# Designing a nanobody against a MoaD/ThiS family protein

Our target is a MoaD/ThiS family protein from Pseudomonadota.

Target sequence: MVSVTFISTFRPALGGADALEIEAKTLRELMRKLVKKYPRLQKHIDEGIALAVDGEIYRDNWDVEIPDGSEVYLMPRIQGG

Starting nanobody, numbered sequentially along its chain: QVQLAETGGGLVQPGGARTLSCAASESISSFYILGWYRQAPGKPRELVAEILDNYRAFYGDSLKGRFTISRDNAANTVNLQMNNLAPEDTALYYCNAIRFAKGGRYDYWGQGTQVTVSS

Modelled complex:
Amino acid sequence: MVSVTFISTFRPALGGADALEIEAKTLRELMRKLVKKYPRLQKHIDEGIALAVDGEIYRDNWDVEIPDGSEVYLMPRIQGG
Amino acid sequence: QVQLAETGGGLVQPGGARTLSCAASESISSFYILGWYRQAPGKPRELVAEILDNYRAFYGDSLKGRFTISRDNAANTVNLQMNNLAPEDTALYYCNAIRFAKGGRYDYWGQGTQVTVSS
């Protein structure tokens, strides 16, 4: 199980939810399941997201494995500029 | 130990303006997300504004475009410019910062500064 929380600006896409638990082994699988449950998240993903897994930020490597019991935080992607 | 200090609160007449400032004890570039929240008596805390380290800003729905968040790297502050204030804006305003590091997400909060709009 992975605990997922979101930046406040994504809450409208979640119907007001701000946290959930979900089973996923990779960030790619996690993102796929999240969009299936909350289709409005797709636009945020298209605009660019980052995921923090236990405090380590990932922007491109979606095939990284997620340890069981990890915390994942979704937020808009930040590029320098 | 991260410390956030809000200033700029006080009594304001309806239609007035006020700028809140939040000073950080560390460089504000060390935080992924900086923000302002507010809490009126008897209400839950609500998002006012967030700003990312690339200056993208996001605002709570209830603000009607009257508020602007900005960051000032030279002064090491994050600021909230509030215009056309109304009694519904009366609240305790909190600075918030989020850092990601070993061990997870770290959230830091200031003690708050009161803004009171006379009715």

Every structure and every shift in binding we discuss is computed, and none is confirmed by measurement.

## 1. Ser30Asp

We begin in the binder's CDR1, giving Ser30 a negative charge. The starting design has no reliable pose, so we cannot say what the serine touches. There is reason to expect that Ser30Asp leaves binding about where it is. The variant also lacks a dependable pose, and the start remains our working design.

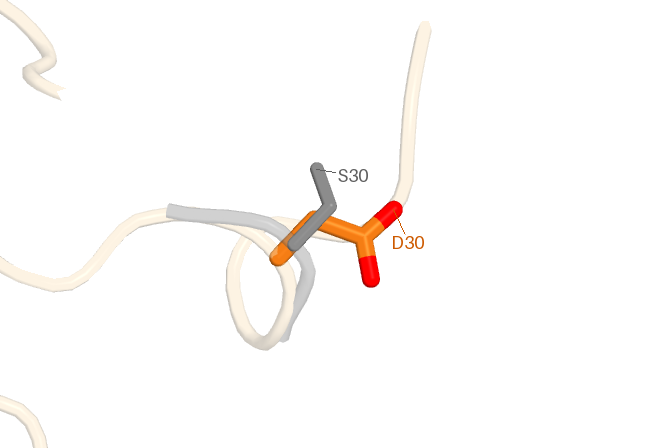
Ser30Asp has no target residue near enough to draw; in these close-ups the old side chain is gray, the new one orange and target residues blue. Here and below, any dashes link polar atoms that lie close in one sampled model; a bond that most other predictions lack is treated as absent in the text.

## 2. Glu50Arg

Next we reverse a charge in CDR2, at Glu50, whose partners are likewise unknown. Applied to the working design, Glu50Arg is predicted to disfavor binding. The complex is still uncertain, so no contact can tell us why. We keep glutamate.

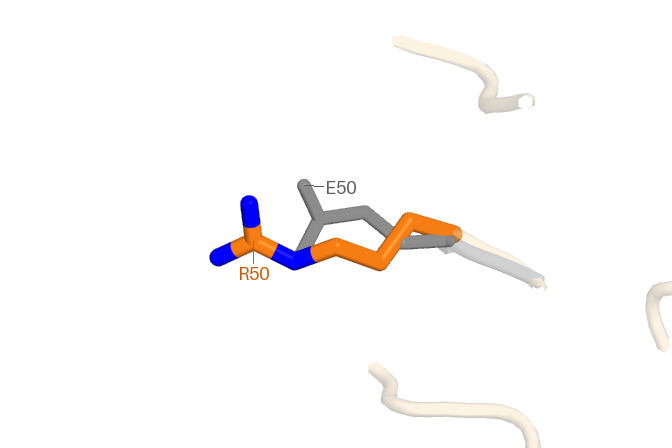
Glu50Arg, with the old binder laid onto the new pose and no target residue close enough to show.

## 3. Glu50Leu, Asp53Leu and Asn54Val

Here three polar CDR2 residues, none with known contacts, become hydrophobic together. Set against the working design, this variant's predicted binding is judged worse. No trustworthy pose emerges, and we cannot divide the blame among the changes. We leave all three behind.

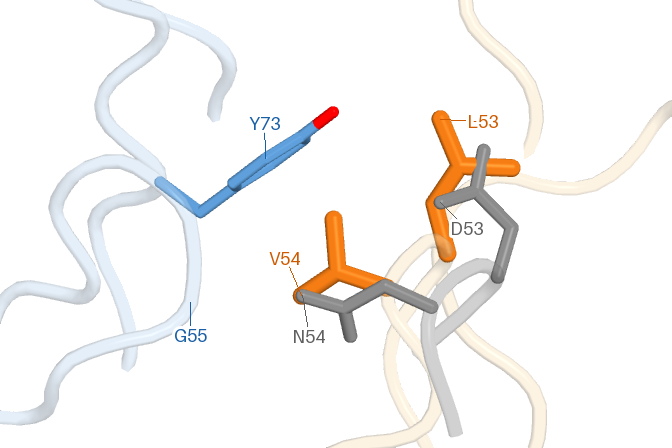
Asn54Val and Asp53Leu beside target Gly55 and Tyr73, with the old binder laid onto the new pose.

## 4. Leu34Met, Asn54Asp and Tyr55His

Still without a pose to consult, we change Leu34 in CDR1 along with Asn54 and Tyr55 in CDR2. The predicted consequence for complex formation is a large gain.

Now we have an interface to read. The binder's Asp54 packs against target Ile78 and hydrogen-bonds to the backbone of Gln79, near the target's C-terminus. Met34 and His55 make no persistent contact. The aspartate may help anchor that tail, but the other two could be shaping the binder's loops, so the credit belongs to the group. All three enter the working design.

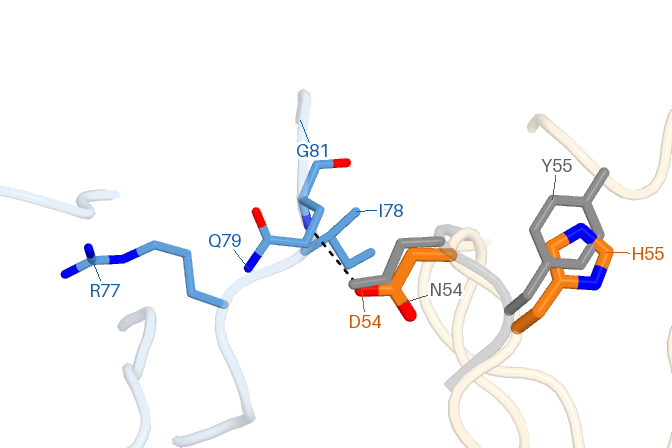
Asn54Asp and Tyr55His with target Arg77, Ile78, Gln79 and Gly81.

## 5. Ser29Glu

Back in CDR1, we put glutamate in place of Ser29, which has no lasting contact with the target. We can expect Ser29Glu to make binding neither stronger nor weaker. The glutamate finds no regular partner either, suggesting that this position lies outside the interface. Serine stays.

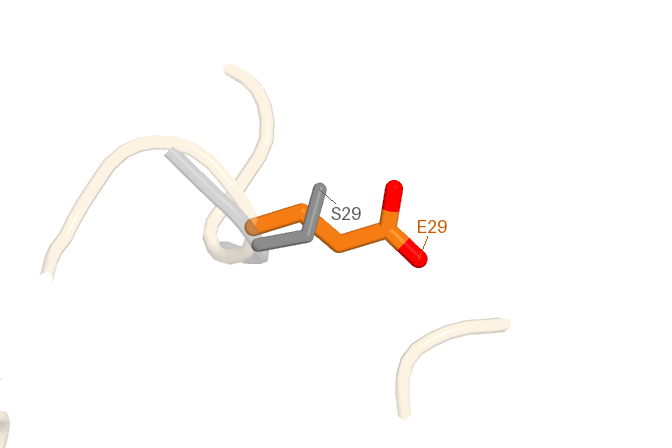
Ser29Glu, with no target residue within drawing range.

## 6. Gly104Pro

In CDR3, the binder's Gly104 shares a backbone-to-backbone hydrogen bond with the target's Asp54. We replace it with proline, and the change is predicted to disfavor binding heavily. The reliable pose disappears. Proline has no backbone NH to donate and allows only a narrow range of backbone angles, so it probably denies the loop a shape that glycine permits. We keep glycine.

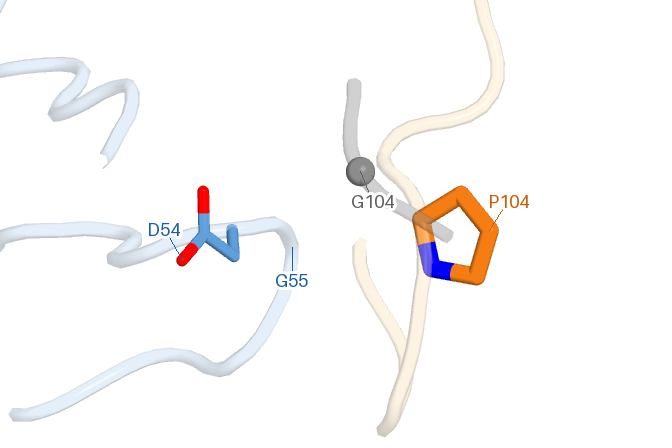
Gly104Pro next to target Asp54 and Gly55.

## 7. Glu50Asp, Arg56Ser and Ile98Leu

In CDR2, Glu50 rests against target Ile7 and Ser8, hydrogen-bonding to both the backbone and side chain of Ser8, while Arg56 bonds to the backbone of target Arg77. In CDR3, Ile98 only grazes target Tyr73. With all three changed, predicted binding is judged far worse than the working design's.

We can no longer place the binder with confidence. Aspartate and serine may be too short to reach the old partners, though this variant cannot separate their effects from the leucine's. None is kept.

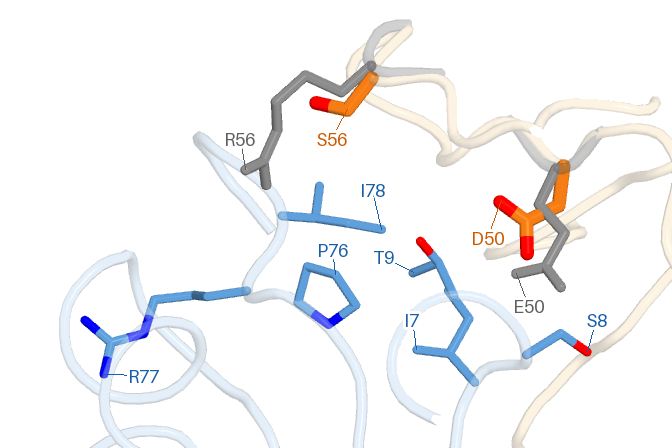
Glu50Asp and Arg56Ser, laid onto the earlier design's pose, with target Ile7, Ser8, Thr9, Pro76, Arg77 and Ile78.

## 8. Arg56Tyr

Now we change the binder's Arg56 alone, the residue that bonds to the backbone of target Arg77. The computed effect on complex formation is a large loss, and again the pose becomes uncertain. Arginine offers hydrogen-bond donors at the end of a long, flexible arm, well suited to reaching a backbone carbonyl. Neither a rigid tyrosine nor the earlier short serine seems likely to reproduce that reach. Arginine stays.

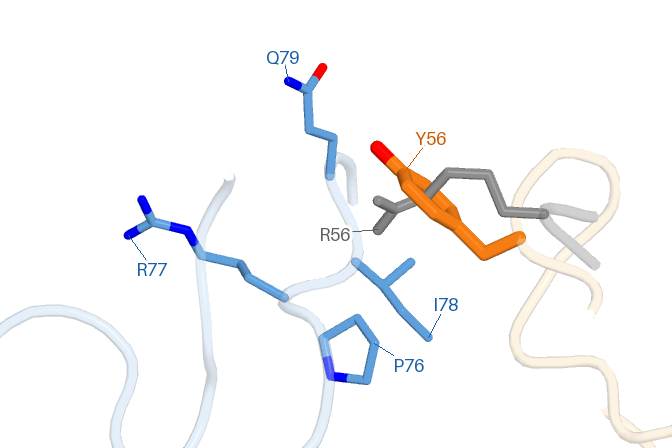
Arg56Tyr alongside target Pro76, Arg77, Ile78 and Gln79.

## 9. Asp107Thr

Asp107 sits in the binder's CDR3, with no consistent target contact. There is reason to expect that changing it to threonine makes binding stronger.

The contacts do not explain this. Threonine has no steady partner either, and the binder's Ile33 even loses its packing against target Tyr73. Removing the charge might help the loop settle, but that is conjecture. Thr107 joins the working design.

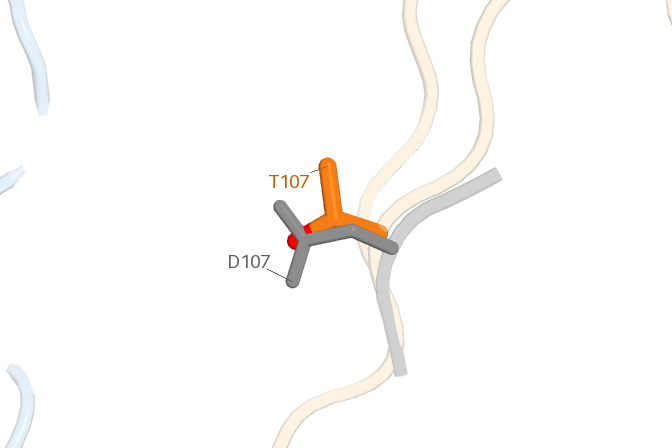
Asp107Thr, with no target residue close enough to appear.

## 10. Tyr32Glu

Tyr32, in CDR1, lies against target Ile57, Met75 and Ile78 and hydrogen-bonds to the backbone of Pro76 and Ile78. Applied to the working design, Tyr32Glu is predicted to be roughly neutral for binding.

Glutamate still touches both isoleucines but gives up Met75 and the hydrogen bonds. Elsewhere, the binder's Ile33 regains target Tyr73, while the binder's Asp54 stops packing on Ile78. The shifts may partly offset each other, and the tyrosine's many contacts apparently do not make it indispensable. With nothing gained, we retain it.

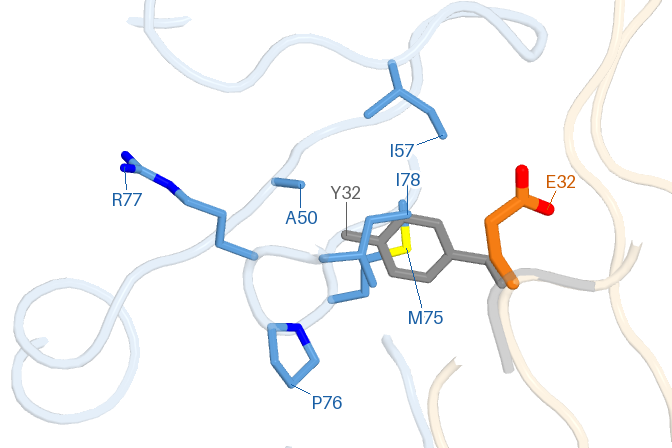
Tyr32Glu among target Ala50, Ile57, Met75, Pro76, Arg77 and Ile78.

## 11. Glu50Tyr

We return to the binder's Glu50, which sits against target Ile7 and Ser8 and bonds to the Ser8 backbone. The tyrosine variant's predicted binding is judged far worse, and it has no credible pose.

Arginine, leucine, aspartate and tyrosine have now all appeared here in losing variants, although leucine and aspartate came with other changes. A plausible reading is that this helical patch of the target suits a hydrogen-bond acceptor of just glutamate's length. We keep Glu50.

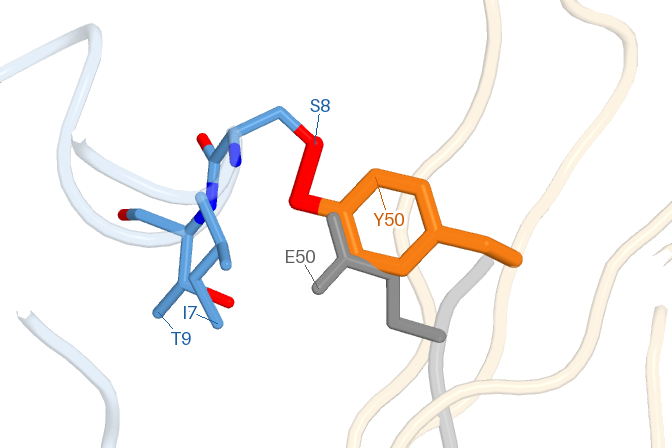
Glu50Tyr facing target Ile7, Ser8 and Thr9.

## 12. Tyr32Trp

This time we enlarge the binder's Tyr32, with its packing on target Ile57, Met75 and Ile78 and its bonds to the target backbone. For complex formation, the prediction is a large loss.

Tryptophan touches Ile57, Ile78 and Gly80, but loses Met75 and the hydrogen bonds, and the binder's Asp54 slips off Ile78. Glutamate suffered those same losses without penalty, so they are unlikely to be the whole reason. What differs is that the binder's Phe58 also leaves target Pro76. Perhaps the bulky indole displaces the target's tail. Tyrosine stays.

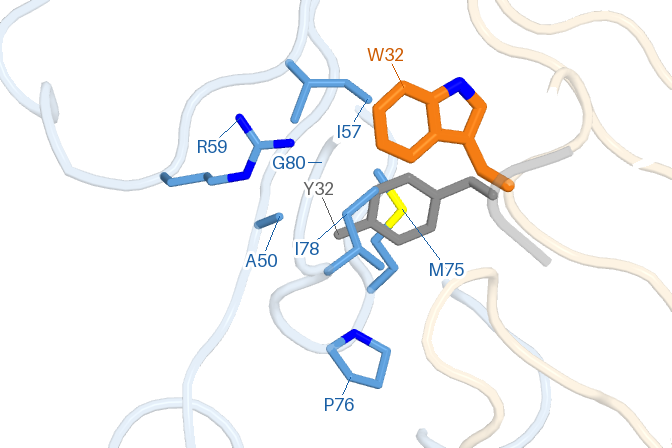
Tyr32Trp with target Ala50, Ile57, Arg59, Met75, Pro76, Ile78 and Gly80.

## 13. Phe58Val

The binder's Phe58, in CDR2, spans target Thr9 and Pro76. We have reason to expect that shrinking it to valine makes binding much weaker. Valine keeps Thr9 but loses Pro76. Aromatic rings pack well against proline, and this one probably bridges two parts of the target that valine is too small to join. The same contact went missing with Tyr32Trp. We keep phenylalanine.

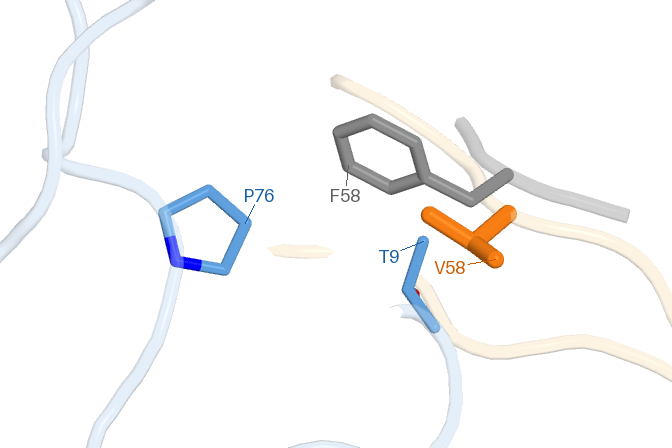
Phe58Val with target Thr9 and Pro76.

## 14. Gly104Lys

In the current working design, Gly104 of CDR3 only brushes the target's Asp54 and Gly55. Putting lysine there is predicted to disfavor binding strongly.

Lysine makes a backbone-to-backbone hydrogen bond with target Asp54, but no salt bridge appears despite the opposite charges. The contacts therefore do not account for the loss. As with proline, the cost may lie in restricting the loop's backbone. Glycine remains.

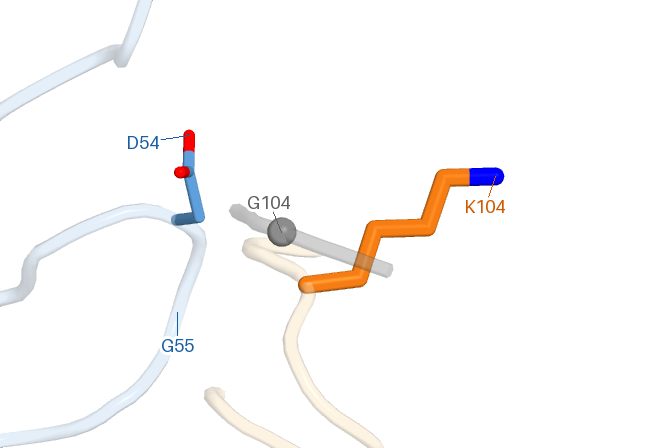
Gly104Lys beside target Asp54 and Gly55.

## 15. Gly104Thr

We try a smaller, uncharged side chain at the same glycine, again starting from its light touch on target Asp54 and Gly55. Compared with the working design, this variant's computed binding is judged worse, though less severely than with lysine.

Threonine also forms the backbone bond to target Asp54. Three quite different replacements have lost ground, which suggests that this turn needs glycine's freedom or its lack of bulk. We leave it unchanged.

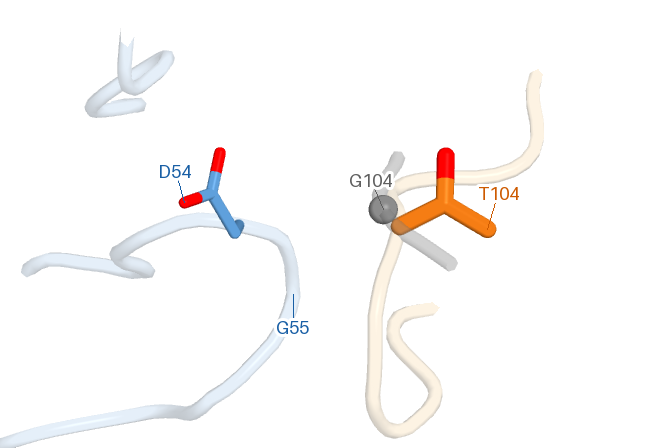
Gly104Thr beside target Asp54 and Gly55.

## 16. Phe100Ile

Phe100, in CDR3, covers a largely hydrophobic patch formed by target Ala52, Gly55, Ile57, Tyr73 and Met75. We substitute isoleucine, and the modelled consequence for the complex is a large loss.

Isoleucine keeps the other partners but no longer reaches Ala52, and a new hydrogen bond from the binder's Glu50 to target Thr9 does not make up the difference. Hydrophobicity alone seems insufficient: a broad, flat ring probably fills this patch better than a branched chain. Phe100 stays.

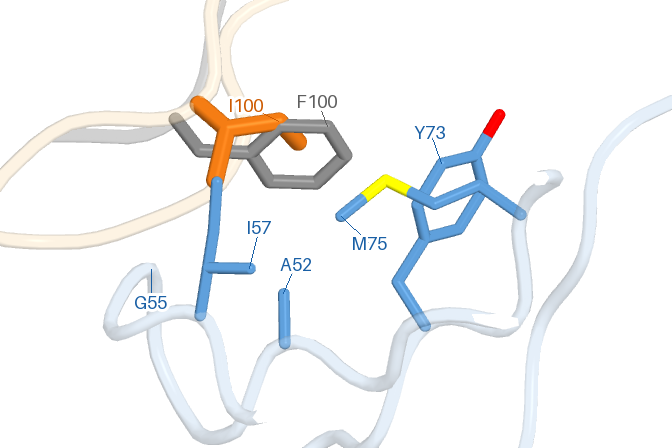
Phe100Ile against target Ala52, Gly55, Ile57, Tyr73 and Met75.

## 17. Asp54Asn

Now we return the binder's Asp54 to its original asparagine. The aspartate packs against target Ile78 and bonds to the Gln79 backbone. We can expect this change to make binding weaker.

Asparagine keeps the packing but loses the hydrogen bond, and the binder's Arg56 loses its bond to the Arg77 backbone too. The carboxylate is probably the better acceptor for the tail's backbone NH. This isolates one change from variant 4 and supports a contribution from Asp54, without showing that it supplied the entire gain. We keep aspartate.

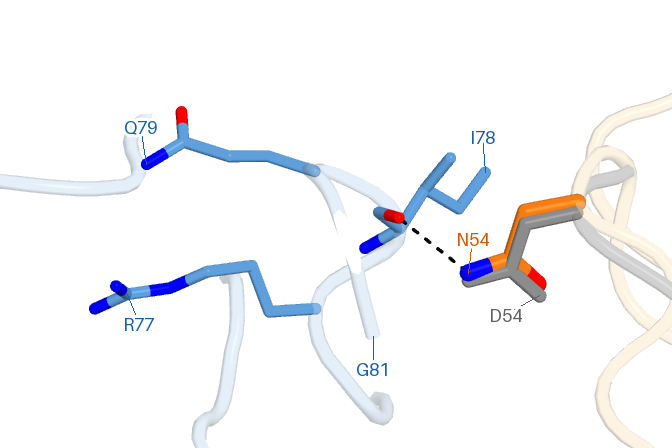
Asp54Asn with target Arg77, Ile78, Gln79 and Gly81.

## 18. Asp53Leu

Next door in CDR2, the binder's Asp53 makes only glancing contact with target Ile78. Applied to the working design, Asp53Leu is predicted to favor binding.

Leucine packs against Ile78, and the binder's Ile33 recovers its contact with target Tyr73. A nonpolar side chain probably suits that isoleucine better than a charge does. The same change appeared in losing variant 3, but there it came with changes to Glu50 and Asn54, in a design with no established pose. This time we carry it forward.

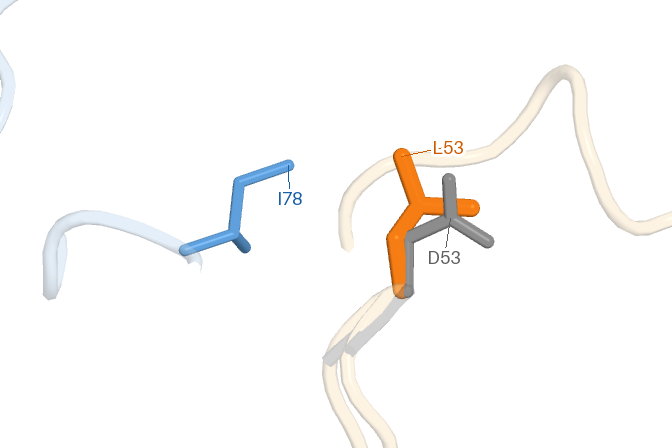
Asp53Leu next to target Ile78.

## What this target wants from a binder

Our best design carries Leu34Met, Asp53Leu, Asn54Asp, Tyr55His and Asp107Thr. Its predicted binding is far better than the start's, and its modelled interface is moderately confident.

Final sequence: QVQLAETGGGLVQPGGARTLSCAASESISSFYIMGWYRQAPGKPRELVAEILLDHRAFYGDSLKGRFTISRDNAANTVNLQMNNLAPEDTALYYCNAIRFAKGGRYTYWGQGTQVTVSS

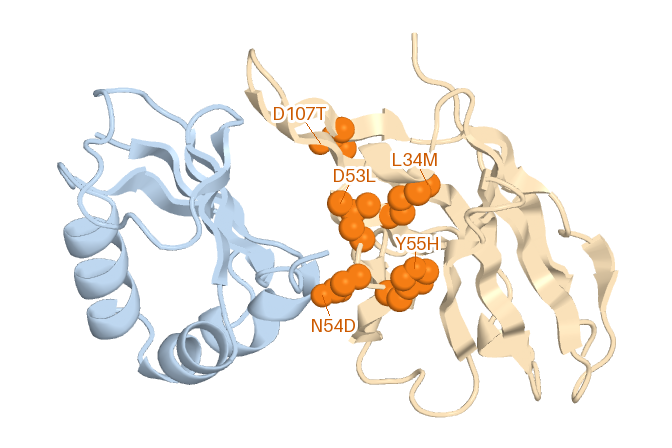
The whole final complex, with the target pale blue, the binder pale orange and the side chains that differ from the start as orange spheres.

The predictions favor aromatic rings in two places: binder Phe100 over the target's patch around Ile57, Tyr73 and Met75, and binder Phe58 across Thr9 and Pro76. Smaller aliphatic replacements fare much worse at both.

Along the target's tail, they favor nonpolar packing combined with bonds to the backbone. Binder Leu52 and Leu53 cover Ile78, and Asp54 bonds to Gln79. Arg56 is worth retaining, although its bond to Arg77 is not evident in the final model. Position 32 accepts tyrosine or glutamate, but not tryptophan.

At target Ile7, Ser8 and Thr9, the preference is for the binder's Glu50. Framework residues Tyr37 and Leu47 also meet Ser8, Ile33 packs on Ile7, Tyr73 and Met75, and Arg105 contacts Thr5 and Tyr73 while forming a salt bridge with Glu71. Those four binder positions remain untested.

Finally, the predictions favor glycine at binder position 104 and, for reasons the contacts do not reveal, threonine over aspartate at 107. They argue against replacing that glycine, shrinking the phenylalanines, overfilling position 32, or giving up the carboxylates at binder positions 50 and 54.